# A nanobody against a helical face of Protein ninG

A tyrosine sat in the middle of our site on Protein ninG, its ring and hydroxyl projecting from a helix lined with glutamates and hydrophobic side chains. Facing it was a nanobody, whose mutants we compared in turn with the current lead, the best design up to that point. Every structure and binding verdict here came from computation, with no experiment behind it.

The target sequence was: MAKRKQLIKKLDTVFSQYIRRRYAKNDVAECFTCGKKDHWKKLQCGHFQSRKHYSTRWDETNCQVQCVGCNMFKGGEQYKFGLKLGEKKAKKLYMLAKQTKKIANFELLEMIEYYKNLNASLTTS

The starting nanobody was: QLQLVESGGGLVQAGGSMRLSCAASRNEARDMLGWHRQAPGKQRELVAKIVVKATKDADSVKGRFTISRDNTKNTVYLQMNSLKVEDTAVYYCAAFNPAAFDYYWGQGTQVTVSS

The predicted pose of the binder on its target:
């Protein structure tokens, strides 16, 4: 079987690429928490609720583009992250992260295909 | 919440053509939309799908079936040409919602291809 860990890694990869690119202008994106601008390849996909929570791991609100400084060296800037999301979204994500979500391997494959095509659509603009 | 309603099925002679329609209750441009079919005694199989702007067809129908989408009418079409008896099945419209990891299915429409 394609091992579940390999599917999760692939989905993480294509999903991160989408998060870093979706708001980029001429391949330059802006860190969600500090505003630093850089090429999207030099930025990271930061998580508000931890990546361990599969219910929110690939949620497009829970994940925002961040510079290395904010994401790795300042603990993800979780307080600023929450403030920028706003109370309603932050509370919703907190509640969603507590839910157990069963995701089948075929659903991971569907999501991989989806984000691959979504990334390709960004290239044509 | 998302409702899918198929239409356009019926009886057709082999070699003929038929167009299926699937009306969606709202515009879900980012959902993966597609057609599946299930022949008697067989498992449901993908026929064709639209992934964002790309289309994909199953090998068994390549060159004969075309999936298309009209976003102004929230409708997905399956144009079926050069129909074979083997294409006889119940055809289902489907949407995959990536935010929910969830499929939505229509009730199906019967396509019967007679020799």
């Amino acid at each position: 079987m394609a091992k579940r860990k390999q599917l999760i890694k692939k989905l993480d990869t294509v999903f991160s690429q989408y998060i870093r690119r979706r708001y980029a202008k001429n391949d330059v994106a802006e860190c969600f928490t500090c505003g630093k601008k850089d090429h999207w390849k030099k930025l990271q996909c930061g998580h508000f609720q931890s990546r361990k929570h599969y219910s929110t791991r690939w949620d497009e609100t829970n994940c925002q583009v961040q510079c290395v400084g904010c994401n790795m060296f300042k603990g993800g800037e979780q307080y600023k992250f929450g403030l920028k999301l706003g109370e309603k979204k932050a509370k919703k994500l907190y509640m969603l992260a507590k839910q157990t979500k069963k995701i089948a391997n075929f659903e991971l494959l569907e999501m991989i295909e989806y984000y691959k095509n979504l990334n390709a659509s960004l290239t044509t603009s | 919440q998302l409702q899918l309603v198929e239409s356009g099925g019926g009886l057709v002679q082999a070699g003929g053509s038929m167009r299926l329609s699937c009306a969606a209750s709202r515009n879900e441009a980012r959902d993966m939309l597609g057609w599946h079919r299930q022949a008697p005694g067989k498992q449901r199989e993908l026929v064709a799908k639209i992934v964002v702007k790309a289309t994909k067809d199953a090998d068994s129908v390549k060159g004969r079936f075309t999936i298309s989408r009209d976003n102004t009418k929230n409708t997905v079409y399956l144009q079926m040409n050069s129909l074979k008896v083997e294409d006889t099945a119940v055809y289902y419209c489907a949407a995959f919602n990536p935010a929910a990891f969830d499929y939505y299915w229509g009730q199906g429409t019967q396509v019967t291809v007679s020799s």

Numbering ran sequentially along each chain, without an antibody scheme.

## Around the target's Y114

The first mutant was M32→T + D102→R. The binder's M32, in CDR1, lay against target E110 and Y114, while D102, in CDR3, had no lasting contact. With these mutations in place, the nanobody was predicted to bind better, and it became the current lead. T32 only grazed the same residues, and R102 brushed target E107. Reversing a negative charge may have suited this acidic surface, but neither mutation was tested alone.

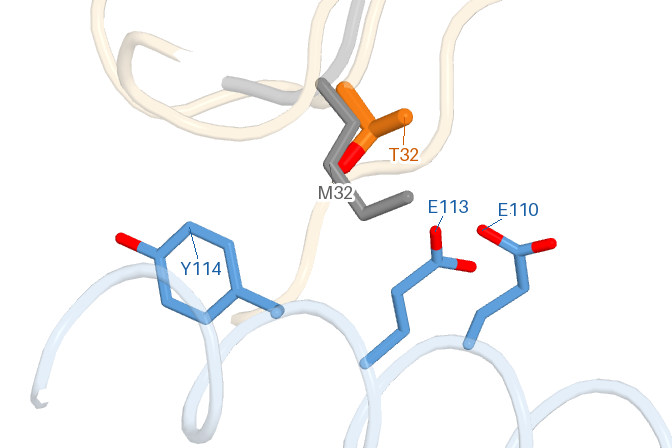
M32→T beside target E110, E113 and Y114, with the old side chain gray, the new one orange and target residues blue. In every panel, a dashed line is a polar contact in that particular model; some don't hold up in repeat predictions, and the text doesn't count them.

Next came R30→I + K49→Q. The binder's R30 formed a salt bridge with target E60 and a hydrogen bond to Y114, while K49 paired with target E110 and E113. As a variant of the current lead, this was a far weaker predicted binder. No reliable bound arrangement emerged, plausibly because neutral side chains could not replace those charge pairs.

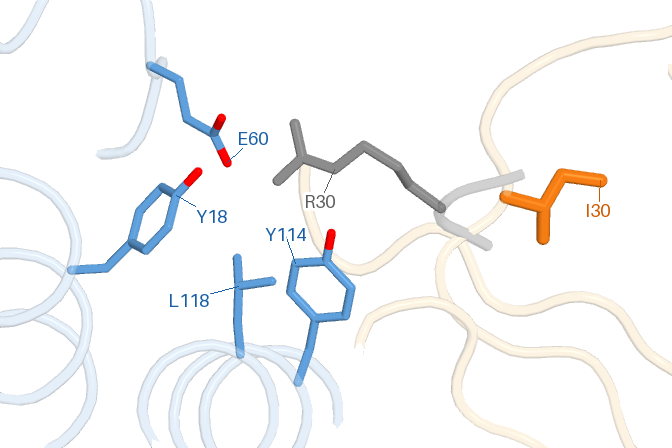
R30→I, laid onto the earlier design's pose, near target Y18, E60, Y114 and L118.

In K56→Y + P98→L, the lysine had skimmed target E113, and the CDR3 proline had rested on M111 and Y114. This mutant was expected to bind far less avidly than the current lead. Y56 hydrogen-bonded to target N117 and L98 kept the proline's partners, but binder F101 lost target W58. Proline may have been shaping the loop, although either mutation could have contributed.

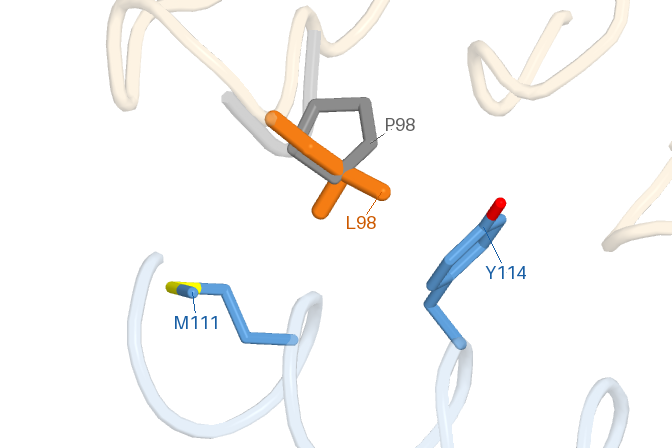
P98→L beside target M111 and Y114.

V52→I + A54→V enlarged neighboring CDR2 side chains. V52 had nestled against target Y114, N117 and L118, while A54 scarcely reached N117. The predicted affinity about equaled that of the current lead, which we kept. I52 retained the valine's partners, V54 settled against target N117, and binder V51 gained contact with Y114 and a backbone hydrogen bond to N117. The added contacts brought no evident benefit.

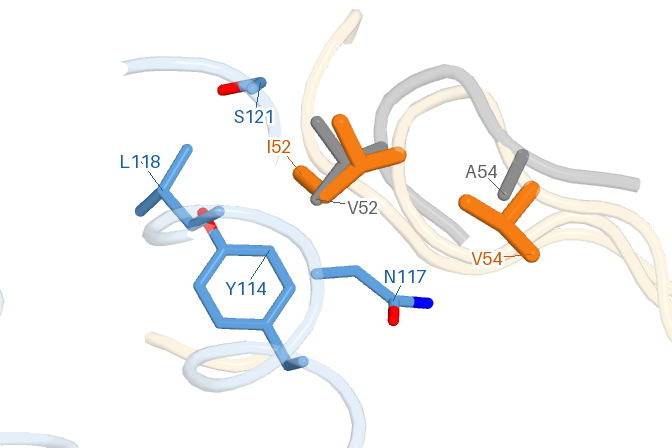
V52→I + A54→V near target Y114, N117, L118 and S121.

R30→W changed only the arginine that held target E60 and Y114. What it did, basically, was sharply reduce predicted binding. The mutant found no convincing position on the target. Tryptophan's rigid, neutral ring probably could not stand in for a flexible chain ending in a positive charge.

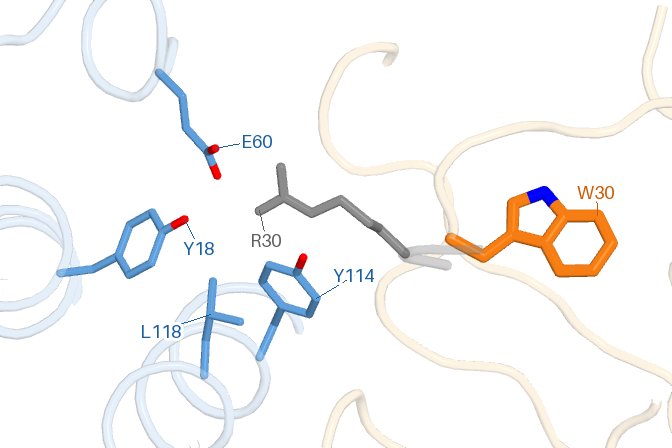
R30→W, laid onto the earlier design's pose, near target Y18, E60, Y114 and L118.

V52→Q put an amide where valine had met target Y114, N117 and L118. With glutamine there, the nanobody was predicted to bind far worse. Its placement was too uncertain to read contacts from, but burying a polar group between a tyrosine and a leucine was probably costly.

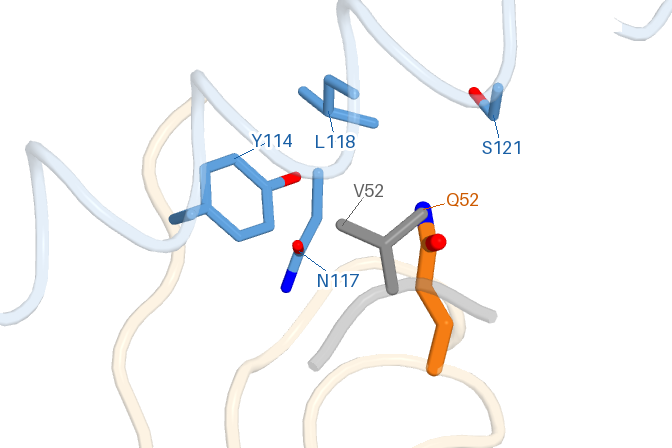
V52→Q with target Y114, N117, L118 and S121.

V52→A + Y103→R shortened that same valine and replaced binder Y103, which had leaned on target F106 and E110 and hydrogen-bonded to the latter. This variant was a much weaker binder in the predictions, and it had no dependable docking position. Lost hydrophobic contact in either loop could have been responsible.

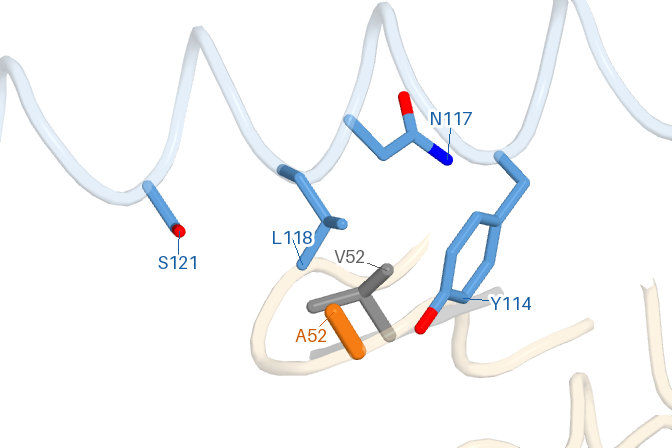
V52→A with target Y114, N117, L118 and S121.

## CDR3 and the target's loops

F101→A removed a binder ring that had contacted target W58, K101, I103 and M111. The mutant was expected to bind more avidly than the current lead, and it took over that role. A101 touched only target I103, and binder P98 lost its contact with M111. The contacts did not explain the gain; perhaps the ring had crowded the loop.

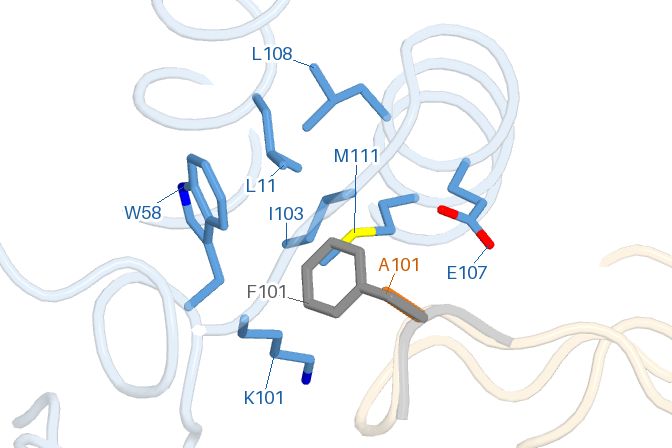
Binder F101→A among target W58, K101, I103, E107 and M111.

P98→G removed the proline ring, which now rested on target Y114. Its computed affinity trailed the current lead's by a wide margin. G98 made only glancing contact with target M111, Y114 and Y115. Glycine likely sacrificed both packing surface and the backbone restraint that proline supplied.

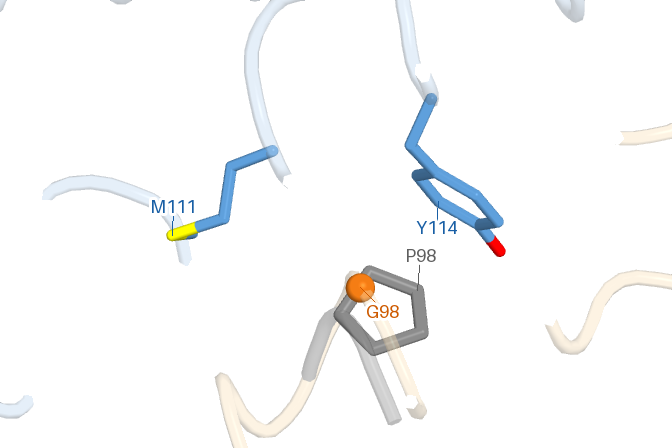
P98→G beside target M111 and Y114.

In T32→R + A99→R, the threonine had lightly touched target E110 and Y114, and the alanine had made a backbone hydrogen bond to target K101. The pair greatly reduced modelled binding. R32 merely brushed Y114. R99 formed a salt bridge with target E60 and hydrogen bonds to Y18 and Y114, but binder R30 lost its own bonds to E60 and Y114, and binder K56 came off E113. The new arginine at 99 seemed to have displaced an existing one.

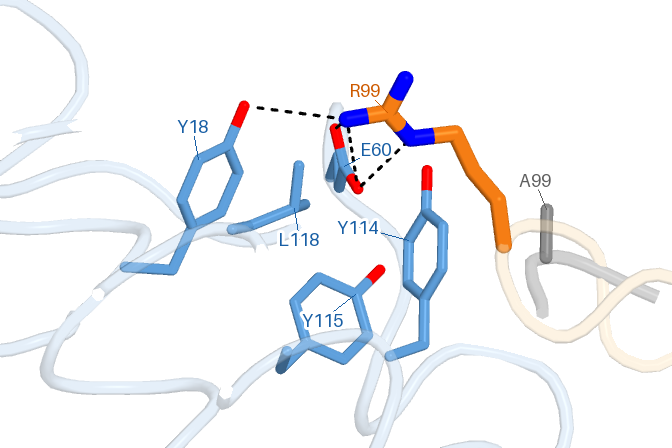
A99→R near target Y18, E60, Y114 and Y115.

P98→Y offered an aromatic side chain where proline had met target Y114. With it in place, the nanobody was predicted to bind worse. Y98 still lay against Y114, while binder K56 lost its packing on target E113. Preserving the contact was apparently insufficient, again suggesting that proline's backbone geometry mattered.

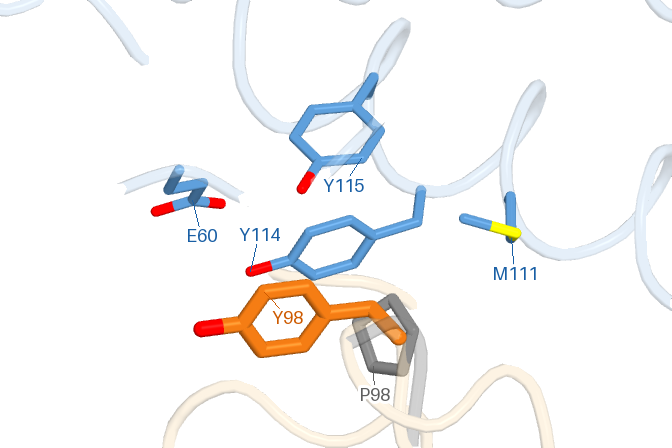
P98→Y near target E60, M111, Y114 and Y115.

R30→Y + A100→M replaced the arginine bonded to target E60 and Y114, along with an alanine that made a backbone hydrogen bond to target K101. This variant was a weaker predicted binder than the current lead. Y30 hardly reached Y114, and M100 hardly reached K101. Losing polar bonds at either position could have accounted for the decline.

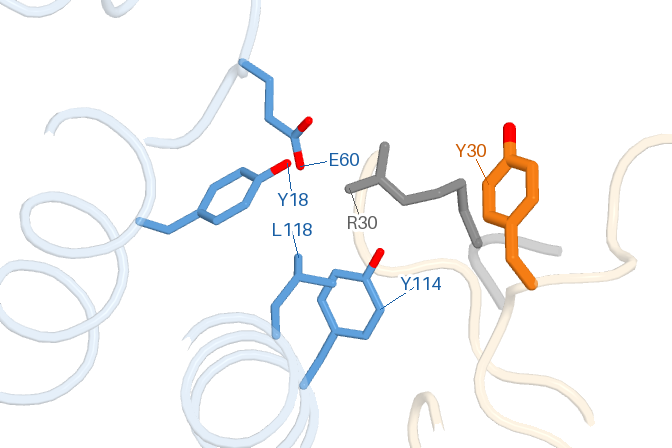
R30→Y near target Y18, E60, Y114 and L118.

## The rim and the helix face

E28→I + D57→Y replaced acidic residues in CDR1 and CDR2, neither in steady contact with the target. The mutant was expected to bind more avidly, and it became the current lead. Neither new side chain engaged the target, and binder K56 lost packing against target E113, though a salt bridge linked them. Contacts offered no explanation, but shedding negative charge may have eased repulsion from the acidic helix.

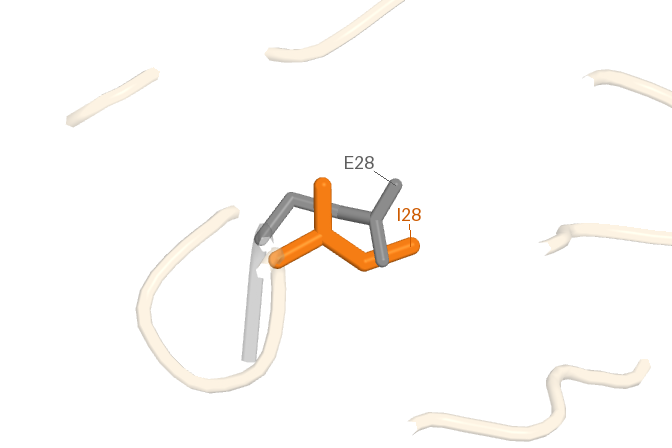
E28→I, with no target residue close enough to be drawn.

V51→I + A101→Y enlarged a valine lying on target E113 and N117 and the alanine touching target I103. The predicted affinity fell far short of the current lead's. I51 kept the same partners, and binder Y101 reached target K101, I103 and M111, but A99 lost its backbone hydrogen bond to the target. Crowding at binder position 101 would fit the earlier phenylalanine result, though I51 may have shared the blame.

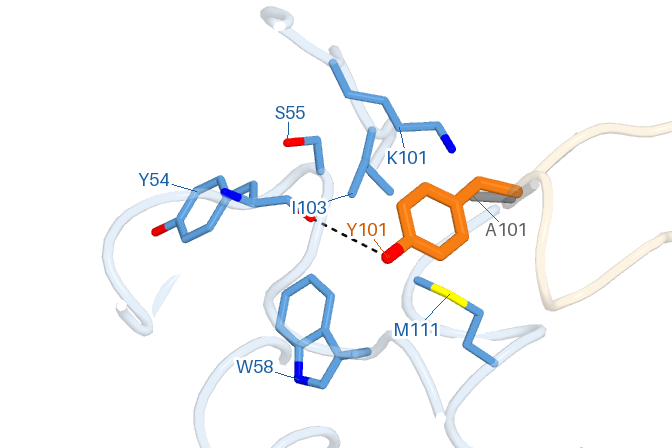
Binder A101→Y among target W58, K101, I103 and M111.

V51→A + K56→R trimmed that valine and exchanged the lysine paired with target E113. The effect was a steep drop in predicted binding. R56 preserved the salt bridge, and binder R30 gained a backbone hydrogen bond to Y114. However, A51 only skimmed target N117, and binder V52 lost touch with it, suggesting that CDR2 sat less snugly.

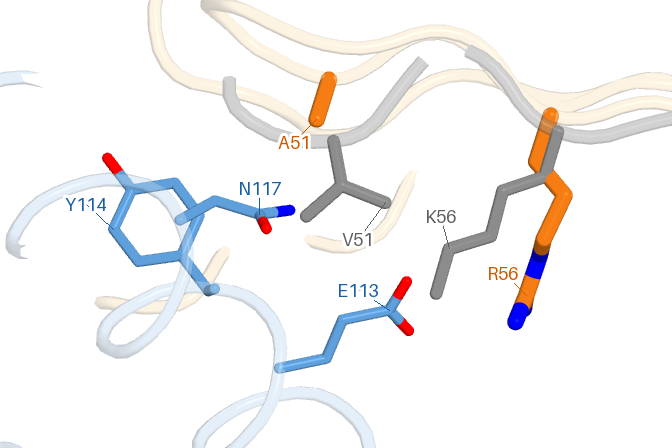
V51→A + K56→R beside target E113, Y114 and N117.

F96→H + Y103→T altered CDR3's aromatic contacts. F96 had covered target E107, E110 and M111, and Y103 had engaged F106 and E110. With both replaced, the nanobody was predicted to bind far worse. H96 hydrogen-bonded to E110 and R30 gained a backbone bond to Y114, but T103 found no steady partner. The binder also lost K49's salt bridge to E110, A99's backbone bond and A101's packing. Together, the original rings may have seated much of the interface.

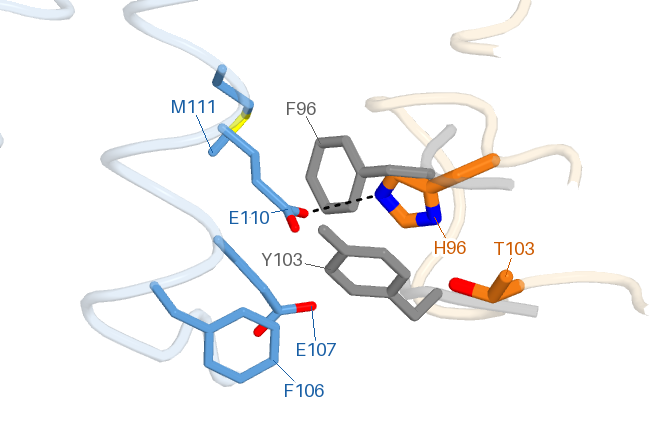
Binder F96→H + Y103→T near target F106, E107, E110 and M111.

In K56→W + A101→N, the lysine had paired with target E113, and the alanine had touched target I103. This variant was computed to be a weaker binder than the current lead. N101 kept that touch and hydrogen-bonded to target K101 and E107, but W56 made no lasting contact, and binder K49 lost its bridge to E110. The new hydrogen bonds apparently did not repay the lost charge pairs.

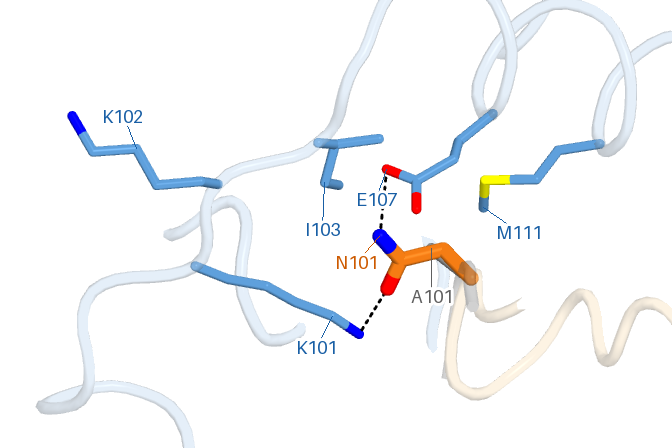
Binder A101→N near target K101, I103, E107 and M111.

V51→T + A54→Y changed the valine on target E113 and N117 and the alanine at the edge of N117. The mutant was expected to bind far less avidly than the current lead. Y54 lay against both target residues and hydrogen-bonded to E113, while binder R30 gained bonds to Y18 and Y114. Yet T51 disengaged, V52 lost N117, and K56 lost its salt bridge. Either polarity at 51 or bulk at 54 could have unsettled CDR2.

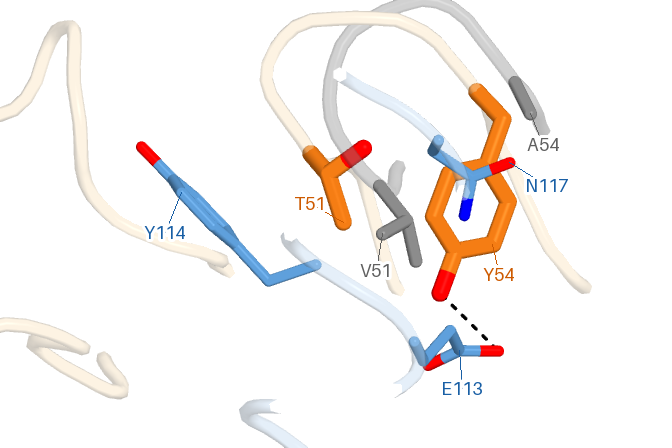
V51→T + A54→Y beside target E113, Y114 and N117.

## The whole interface

The best design carried E28→I + M32→T + D57→Y + F101→A + D102→R. It was predicted to bind far better than the starting nanobody, with a confidently modelled interface.

Its sequence was: QLQLVESGGGLVQAGGSMRLSCAASRNIARDTLGWHRQAPGKQRELVAKIVVKATKYADSVKGRFTISRDNTKNTVYLQMNSLKVEDTAVYYCAAFNPAAARYYWGQGTQVTVSS

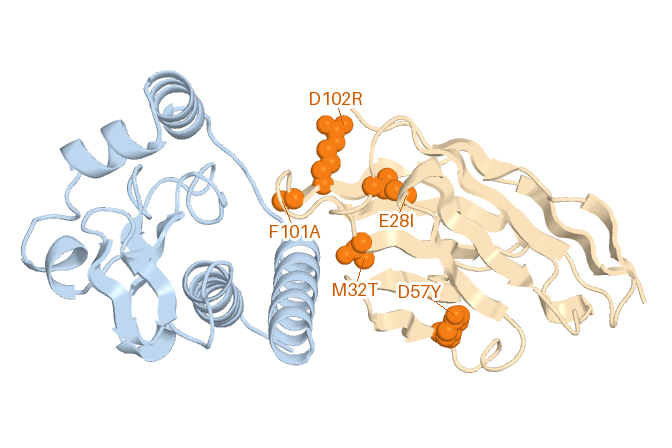
The final complex, with the target pale blue, the binder pale orange and side chains that differ from the start as orange spheres.

So what did this target want? The predictions favored positive side chains opposite its glutamates: binder R30 at target E60, also bonding to Y114, K49 at E110 and E113, and K56 at E113. They also favored fewer acidic residues on the binder, although that evidence came from paired mutations.

Along the helix, they favored compact hydrophobic residues at binder positions 51 and 52, with isoleucine tolerated at 52 alongside V54, and the aromatic F96 and Y103 around target E110. In the middle of CDR3, they favored proline at 98 against target Y114, alanines at 99 and 100 making backbone hydrogen bonds to target K101, and a small residue at 101 beside target I103.

The predictions argued against replacing binder R30 or P98, making position 52 polar, or putting a large ring at 101. Above all, they disfavored mutants that gained new contacts while giving up the salt bridges and close packing already in place.